# Side-chain requirements of an antibody Fv directed at an actinomycete monooxygenase

A surface that mixes apolar patches with charges poses a double problem: a binder must cover the former while compensating the latter for any water it displaces. The site considered here, on an antibiotic biosynthesis monooxygenase from Actinomycetes, spreads such a mixture across helices, strands and loops. All structures and binding effects described below are inferred by computation rather than observed.

Target sequence: MSADQQARPADQQSRPADQQSRPALPTTPVRVVVWYRAPSSDAAAVETAYHEVSRTLEGTPGLLSNELLRSATDKASFAVMSHWESGQAFDTWERGPSHQASTAPLVPYLDRAPDRRFELYEVTAAY

Starting Fv: VH: QVQLVQSGAEVKKPGSSVKVSCKASGGNFKVYDIHWVRQAPGQGLEYLGYIFPADGDTNYNEKFKGRVTITADKSTSTAYMELSSLRSEDTAVYYCARITGLWYYYELGYWGQGTMVTVSS VL: DVVMTQSPLSLPVTLGQPASISCRSSQSLELYLGISALYWFQQRPGQSPRRLIYKSSFRDSGVPDRFSGSGSGTDFTLKISRVEAEDVGVYYCMQGLKEPPTFGQGTKLEIK

This is the structural model for those sequences.
């Protein structure tokens, strides 16, 4: 069983590598969740970093919206949920030249617990 | 233009320790994991562990049974790997490597020049 | 630990001809949606490893386009469309999904 995913969004190496066959990505909307933890010394750290990151993301092609969620049961635990028009739009941004710089303010707070880093969900139904 | 410059070659006796340094430049040291990999002469690559410099969090390959310690000094942008209770089998070139992907732990895109550690009587 | 198996281990190639290196993992390396945590490195004689391919198929900056990676899940391939003299060295695959990361045994590419 290999369900244990310890992955973070890739950045910066997309430009020269775009020429080859790439894995098929969903053309349907996707949701991307990245998990963060605020240090006990600064409860507002994730929120402050999130606002800084989100200002730089305005106008990103294919990004429909993003949200900061705080766990109702663990006040130090947060998730950023971004809504993308397709998996390809997300992949293009993740591999793009500005991704690393745009998300850098949040990286120190990335939740490094084994099962909590990054999830991508394809939207298969909505009411 | 990320560069990783490692300390010089070392000759050690069995049972002693070695501490190899890796000075990083050209990037934001504290937010990129620094990994350590070794290569015995004529052999393949073997993973040792990593450190996240921002908070000092480490992760070690269990094979080394608590013999490896990885640390970082943010003020000098330098990571260190110490291997204790050295044996002749620990003779290898030791590399540091930095990730390129911020959230994929093992995207080892930048490598130091390597440090030869020879363990002999 | 995830076992990474390369073949062939020795690859003599005529200059200008294609080369192909196989890498198989004992477990799926899928990260998401056809992207796998599989990496290819080149080690020229006397040098540090250099990453060529990340996430199974994406070429690093500065890597010549004659190098390509493909595959997903458990079966992966590195191809060189036209081998040059500078391509001599040992090629390693590495999985980066499960701790600890593990490498294939290496494939020594030589010009015959």
């Amino acid at each position: 069983m290999s369900a244990d995913q310890q992955a973070r969004p890739a950045d910066q190496q997309s430009r020269p590598a775009d020429q080859q066959s790439r894995p098929a990505l969903p053309t349907t909307p996707v949701r991307v969740v990245v998990w963060y933890r605020a240090p006990s010394s600064d409860a507002a750290a994730v929120e402050t970093a999130y606002h800084e990151v989100s200002r730089t993301l305005e106008g990103t092609p294919g990004l429909l919206s993003n949200e900061l969620l705080r766990s109702a049961t663990d006040k130090a635990s947060f998730a950023v949920m971004s809504h993308w028009e397709s998996g390809q739009a997300f992949d293009t941004w993740e591999r793009g030249p500005s991704h690393q710089a745009s998300t850098a303010p949040l990286v120190p707070y990335l939740d490094r617990a084994p099962d909590r880093r990054f999830e991508l969900y394809e939207v298969t139904a909505a009411y | 233009q990320v560069q990783l410059v490692q300390s010089g070659a070392e000759v050690k006796k069995p049972g002693s320790s070695v501490k190899v340094s890796c000075k990083a430049s050209g990037g934001n040291f504290k937010v990129y994991d620094i990994h350590w990999v070794r290569q015995a002469p004529g052999q393949g690559l073997e993973y040792l562990g990593y450190i996240f410099p921002a908070d000092g969090d480490t992760n070690y390959n269990e094979k080394f049974k608590g013999r490896v310690t990885i640390t970082a000094d943010k003020s000098t942008s330098t990571a260190y790997m110490e291997l204790s209770s050295l044996r002749s089998e620990d003779t290898a070139v030791y590399y540091c490597a930095r990730i390129t992907g911020l959230w994929y732990y093992y995207e080892l895109g930048y490598w130091g020049q390597g440090t030869m550690v020879t363990v002999s009587s | 630990d995830v076992v990474m198996t390369q073949s062939p281990l020795s690859l003599p190639v005529t200059l200008g001809q294609p080369a192909s290196i196989s890498c198989r993992s004992s477990q799926s390396l899928e990260l998401y949606l056809g992207i796998s945590a599989l990496y290819w490195f080149q080690q020229r004689p006397g040098q540090s490893p250099r990453r060529l391919i990340y996430k199974s198929s994406f070429r690093d900056s500065g890597v010549p386009d004659r190098f390509s990676g493909s595959g997903s899940g458990t079966d992966f391939t590195l191809k060189i469309s036209r081998v040059e003299a500078e391509d001599v060295g040992v090629y390693y695959c590495m999985q980066g999904l499960k701790e600890p990361p593990t490498f294939g045994q290496g494939t020594k590419l030589e010009i015959k």

Numbering is sequential along each chain. Binder residues are marked HC (heavy chain) or LC (light chain), and unmarked residues belong to the target. Each trial modifies the incumbent, the best design so far, and is judged against it.

## Trial 1: HC 52 and LC 31

Tryptophan in place of HC Phe52, which lies against Pro108 and Arg112, accompanies histidine in place of LC Leu31, which has no stable contact. As long as both are included, the binder is predicted to underperform the incumbent, and they are dropped. The complex cannot be modelled reliably, so contacts offer no explanation.

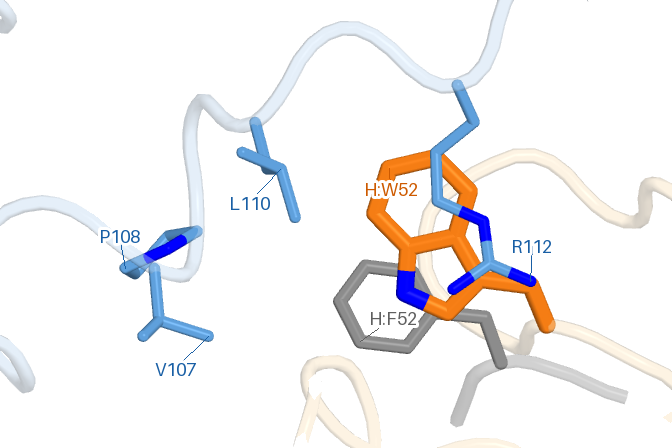
Tryptophan (orange) in place of HC Phe52 (gray), with target residues Val107, Pro108 and Arg112 in blue. Throughout, dashed lines are the polar contacts of just the one model drawn; a bond that most other predictions lack is treated as absent in the text.

## Trial 2: LC 31 and LC 54

Arginine in place of LC Leu31 is paired with leucine in place of framework residue LC Tyr54; neither original steadily touches the target. With these substitutions, computed binding comes out far weaker, and the incumbent stays. No dependable binding geometry emerges, leaving the cause unresolved.

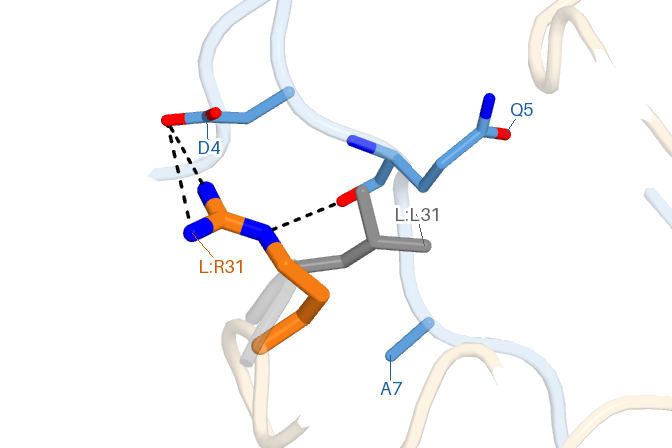
Arginine in place of LC Leu31, with Asp4, Gln5 and Ala7.

## Trial 3: HC 33 and HC 104

This trial puts histidine in place of HC Asp33, a salt-bridge partner of Arg112, and isoleucine in place of HC Tyr104, which grazes Glu94 and Phe118. Relative to the incumbent, the pair makes the predicted interaction neither appreciably stronger nor weaker, and is not adopted. The bridge disappears, but the isoleucine meets Phe118 and the shifted Fv pairs HC Glu107 with Arg95, perhaps in compensation.

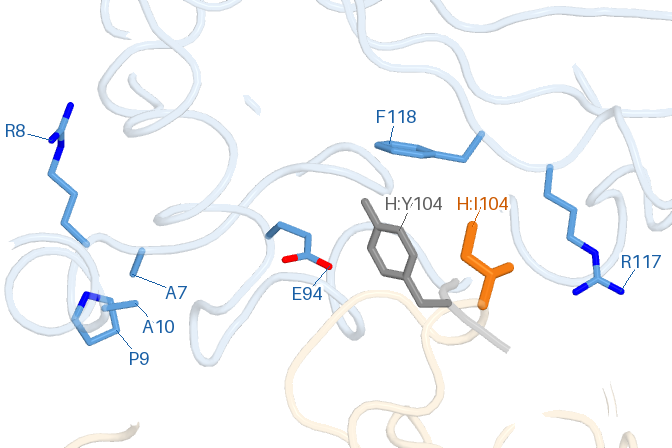
Isoleucine in place of HC Tyr104, with Glu94, Arg117 and Phe118.

## Trial 4: LC 58

Tyrosine in place of LC Phe58 adds a hydroxyl to a CDR-L2 ring resting on Arg22, Pro23 and Arg95. In essence, the substitution pushes predicted binding upward, and it is carried forward. The ring keeps both arginine contacts and gains a hydrogen bond to Asp91, the likely source of the benefit. An accompanying shift, which brings HC Trp103 against Phe90 and Trp93, may also contribute.

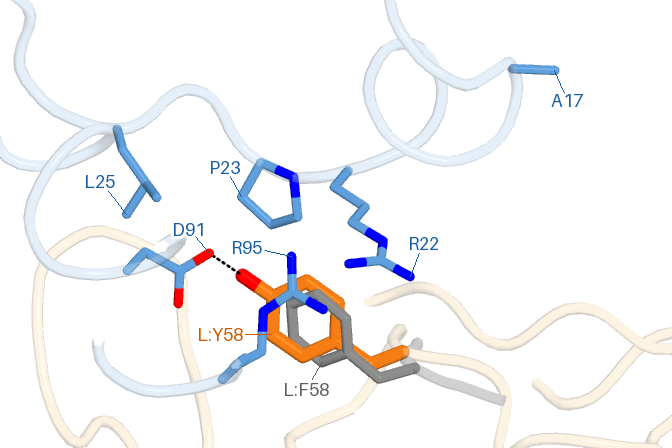
Tyrosine in place of LC Phe58, with Arg22, Asp91 and Arg95.

## Trial 5: HC 31 and LC 99

Leucine in place of HC Val31, which touches Val107 and Pro108 from CDR-H1, comes with serine in place of LC Glu99, which has no regular partner. On my reading of the prediction, the pair is a gain for binding, and both are kept. The longer leucine additionally reaches Ala104, plausibly burying more apolar helix surface, while HC Tyr50 and HC Asp57 engage Arg112. The serine makes no lasting contact, although removing a charge could matter indirectly.

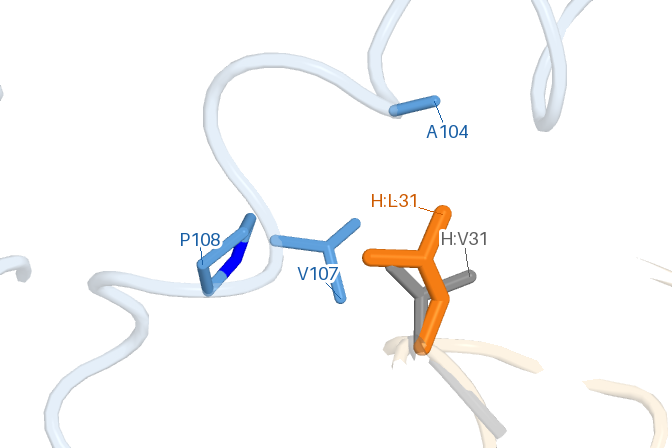
Leucine in place of HC Val31, with Ala104, Val107 and Pro108.

## Trial 6: HC 102 and HC 103

CDR-H3 receives tryptophan in place of HC Leu102 and leucine in place of HC Trp103. The outgoing leucine touches Gln100 and Val107; the outgoing tryptophan touches Val34, Phe90, Trp93, Glu94, Leu110 and Phe118. With this exchange included, the binder is expected to outbind the incumbent, which it replaces.

HC Trp102 hydrogen-bonds to Thr103, covers Val107 and Leu110, and retains that position's backbone bond to Arg117. HC Leu103 still reaches Val34, Glu94 and Phe118. The indole may be better placed where it can both pack and donate a hydrogen bond, but neither substitution can be credited alone.

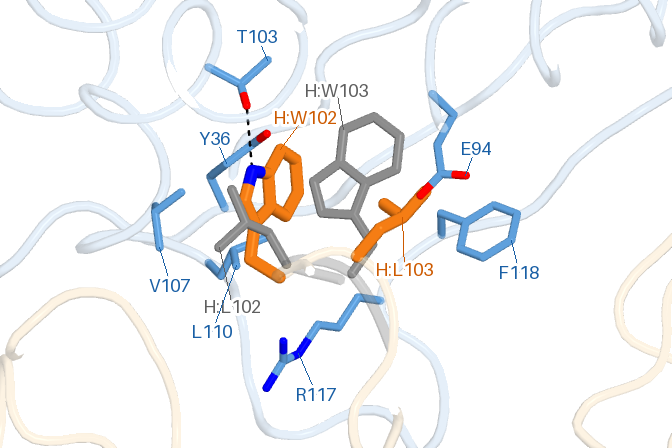
Tryptophan in place of HC Leu102 and leucine in place of HC Trp103, with Thr103, Val107 and Phe118.

## Trial 7: HC 102

Arginine in place of HC Trp102 removes the indole from Thr103, Val107 and Leu110. With this substitution, modelled binding comes out weaker, so tryptophan remains. Arginine hydrogen-bonds to Thr103 and the Gln100 backbone and still touches Val107, but loses Leu110. Polar bonds apparently cannot replace broad aromatic packing here.

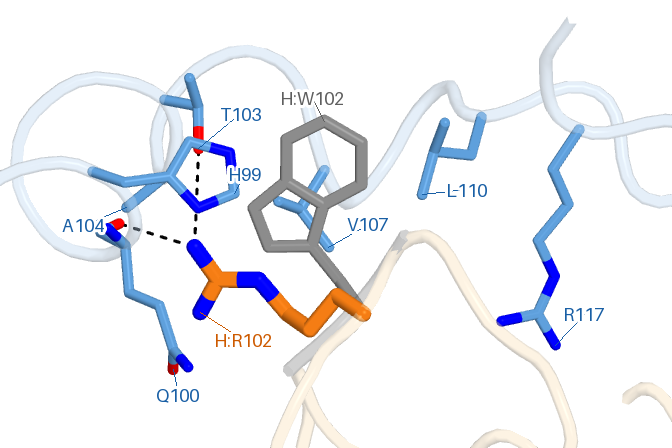
Arginine in place of HC Trp102, with Gln100, Thr103 and Leu110.

## Trial 8: HC 54

Tyrosine in place of HC Ala54 enlarges a CDR-H2 residue that has no persistent contact. Relative to the incumbent, it makes the predicted interaction stronger and is retained. The ring settles on Pro108, and the favorable stacking of aromatics on proline probably contributes. Elsewhere, LC Lys98 gains a salt bridge to Asp115, while HC Asp57 loses its bridge to Arg112.

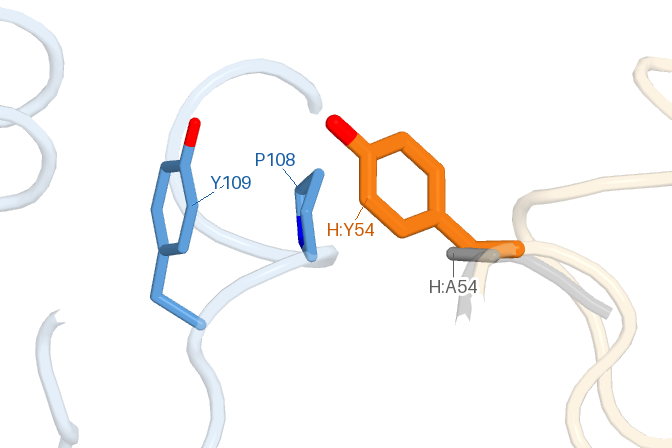
Tyrosine in place of HC Ala54, with Pro108 and Tyr109.

## Trial 9: HC 105

Proline in place of HC Tyr105 alters a residue that hydrogen-bonds to the backbone of Arg112 and Pro114 and lies along Arg112, Asp115, Arg116 and Arg117. Predicted affinity, with the incumbent as reference, is roughly maintained, and tyrosine stays. The Fv shifts and proline touches only Arg117; the contacts do not explain why this costs so little.

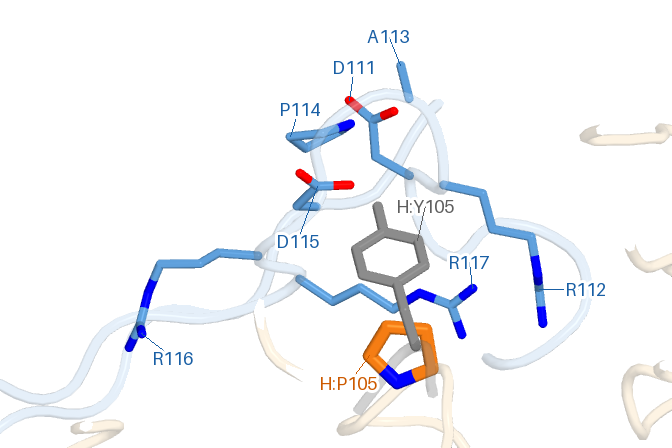
Proline in place of HC Tyr105, with the loop from Asp111 to Arg117.

## Trial 10: HC 104 and LC 57

Phenylalanine in place of HC Tyr104, now against Glu94 and Phe118, joins arginine in place of LC Ser57, which brushes Pro23. The pair pushes computed binding essentially nowhere and is set aside. In a shifted complex, phenylalanine keeps only Phe118. Arginine bonds to the Pro23 backbone but lies against Arg22, so repulsion may offset the new bond.

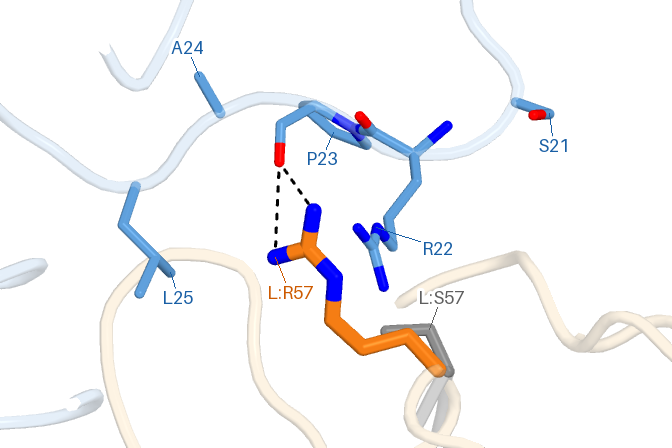
Arginine in place of LC Ser57, with Arg22 and Pro23.

## Trial 11: LC 32

Tryptophan in place of LC Tyr32 widens a CDR-L1 ring seated on Leu25, Phe118 and Leu120. As I read the prediction, this is a non-event for binding, and the incumbent stands. The indole adds Gly87, Phe90 and Asp91, but the Fv moves and LC Ile35 leaves Pro23, possibly cancelling the extra packing.

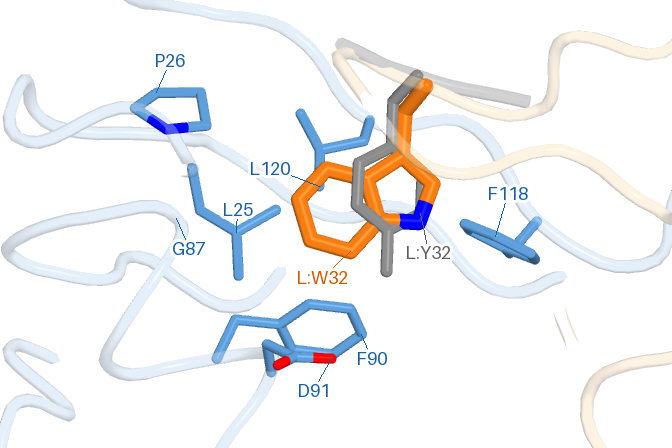
Tryptophan in place of LC Tyr32, with Leu25, Phe90 and Phe118.

## Trial 12: HC 33 and HC 54

Glutamate in place of HC Asp33, now bridging Arg112 and Arg117, is combined with alanine in place of HC Tyr54, which covers Pro108. Following these substitutions, predicted affinity decreases, and neither is kept. Glutamate preserves both bridges, whereas alanine loses Pro108. Reversing trial 8 is the likeliest cause, though the longer acid may contribute to a shift that breaks hydrogen bonds elsewhere.

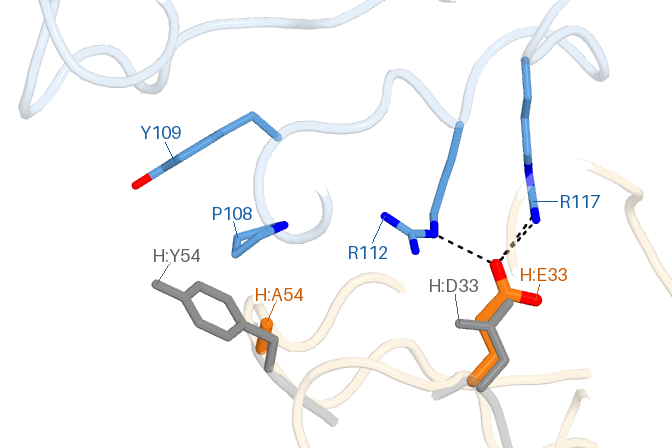
Glutamate in place of HC Asp33 and alanine in place of HC Tyr54, with Pro108, Arg112 and Arg117.

## Trial 13: HC 105 and LC 33

Proline in place of HC Tyr105, which lines the Arg112 loop, returns alongside phenylalanine in place of LC Leu33, which touches Pro26. With both included, the binder is expected to track the incumbent closely, and does not replace it. Phenylalanine adds Leu25, Val30, Leu120 and Glu122, while proline only skims Asp115 and Arg117. The shifted interface seems to redistribute its contacts without net benefit.

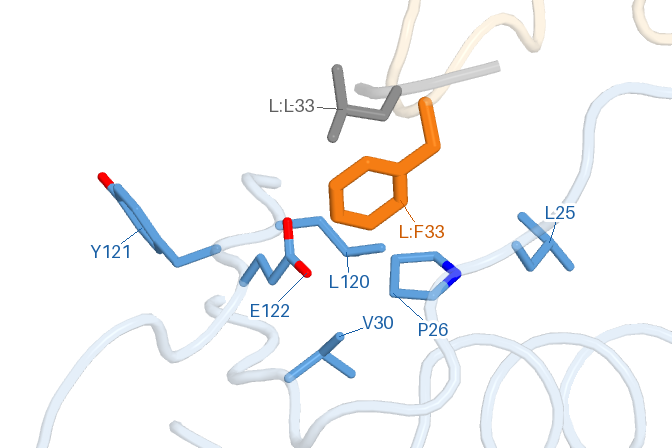
Phenylalanine in place of LC Leu33, with Leu25, Pro26 and Leu120.

## Trial 14: HC 52 and LC 58

Tyrosine in place of HC Phe52, which contacts Val107, Pro108 and Arg112, accompanies arginine in place of LC Tyr58, which contacts Pro23, Asp91 and Arg95. Computed binding comes out far weaker than for the incumbent, and both are rejected. The Fv shifts, and HC Tyr52 bonds to the Val107 backbone but no longer packs against Val107 or Pro108. LC Arg58 bridges to Asp91 yet sits beside the like-charged Arg95. Lost packing, repulsion or both could be responsible.

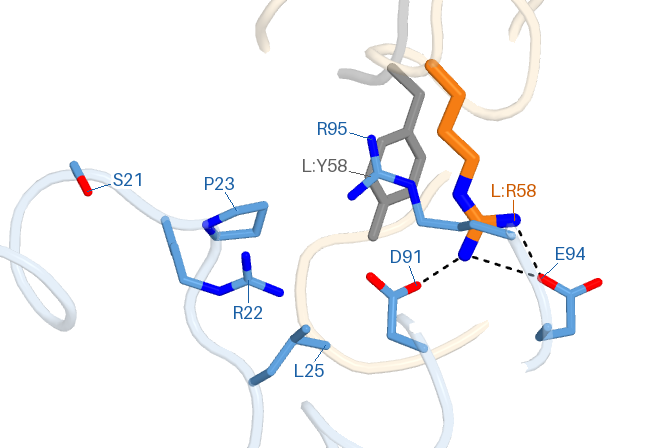
Arginine in place of LC Tyr58, with Asp91 and Arg95.

## Trial 15: HC 31 and HC 32

Valine in place of HC Leu31, which spans Ala104, Val107 and Pro108, is paired with threonine in place of HC Tyr32, which hydrogen-bonds to Gln100. Relative to the incumbent, they make the predicted interaction much weaker and are discarded. Valine misses Ala104 and threonine holds no stable contact, suggesting that CDR-H1 needs longer side chains to reach this helical surface.

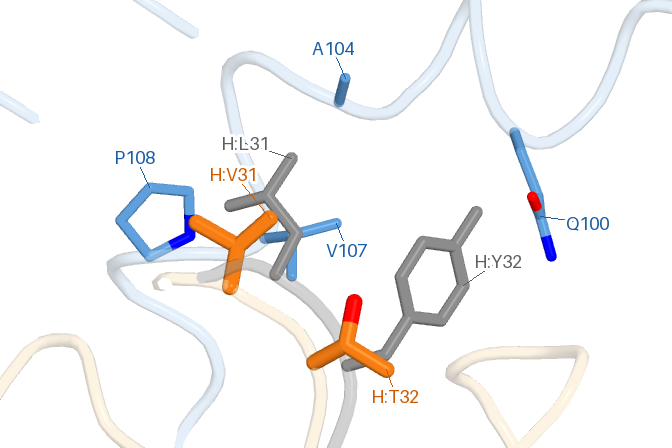
Valine in place of HC Leu31 and threonine in place of HC Tyr32, with Gln100, Ala104, Val107 and Pro108.

## The resulting design and the preferences of the site

The best design overall is that of trial 8, predicted to bind far better than the starting Fv through a confidently modelled interface. It carries HC Leu31, HC Tyr54, HC Trp102, HC Leu103, LC Tyr58 and LC Ser99.

Final Fv: VH: QVQLVQSGAEVKKPGSSVKVSCKASGGNFKLYDIHWVRQAPGQGLEYLGYIFPYDGDTNYNEKFKGRVTITADKSTSTAYMELSSLRSEDTAVYYCARITGWLYYYELGYWGQGTMVTVSS VL: DVVMTQSPLSLPVTLGQPASISCRSSQSLELYLGISALYWFQQRPGQSPRRLIYKSSYRDSGVPDRFSGSGSGTDFTLKISRVEAEDVGVYYCMQGLKSPPTFGQGTKLEIK

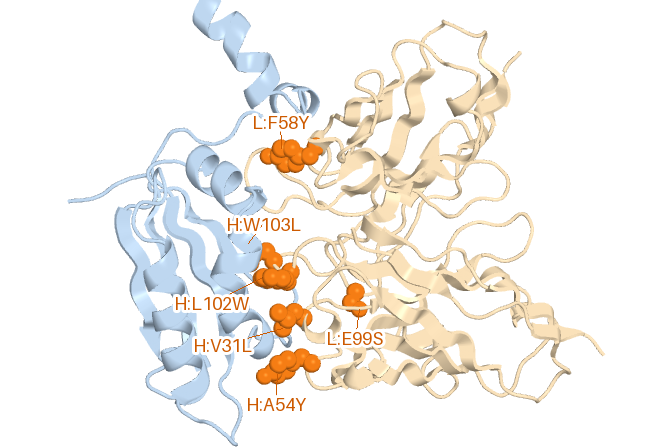
The final complex, with the target pale blue, the binder pale orange and side chains differing from the start as orange spheres.

The predictions favor generous apolar coverage from Thr103 to Leu110: leucine at HC 31, phenylalanine at HC 52, tyrosine at HC 54 and tryptophan at HC 102, with HC Leu103 against Val34 and Phe118. They also favor tyrosines that both pack and hydrogen-bond, at LC 58 for Asp91 and, less certainly, at HC 32 for Gln100. HC Asp33 pairs with the target's arginines but may be replaceable.

The models argue against arginine at HC 102 and, on the evidence of paired substitutions only, against shortening the CDR-H1 contacts, enlarging HC Phe52, placing a cation at LC 58, or disturbing LC Leu31 and LC Tyr54. HC 104 and HC 105 appear tolerant, while larger rings at LC 32 and LC 33 add contacts without any predicted gain in the variants tried.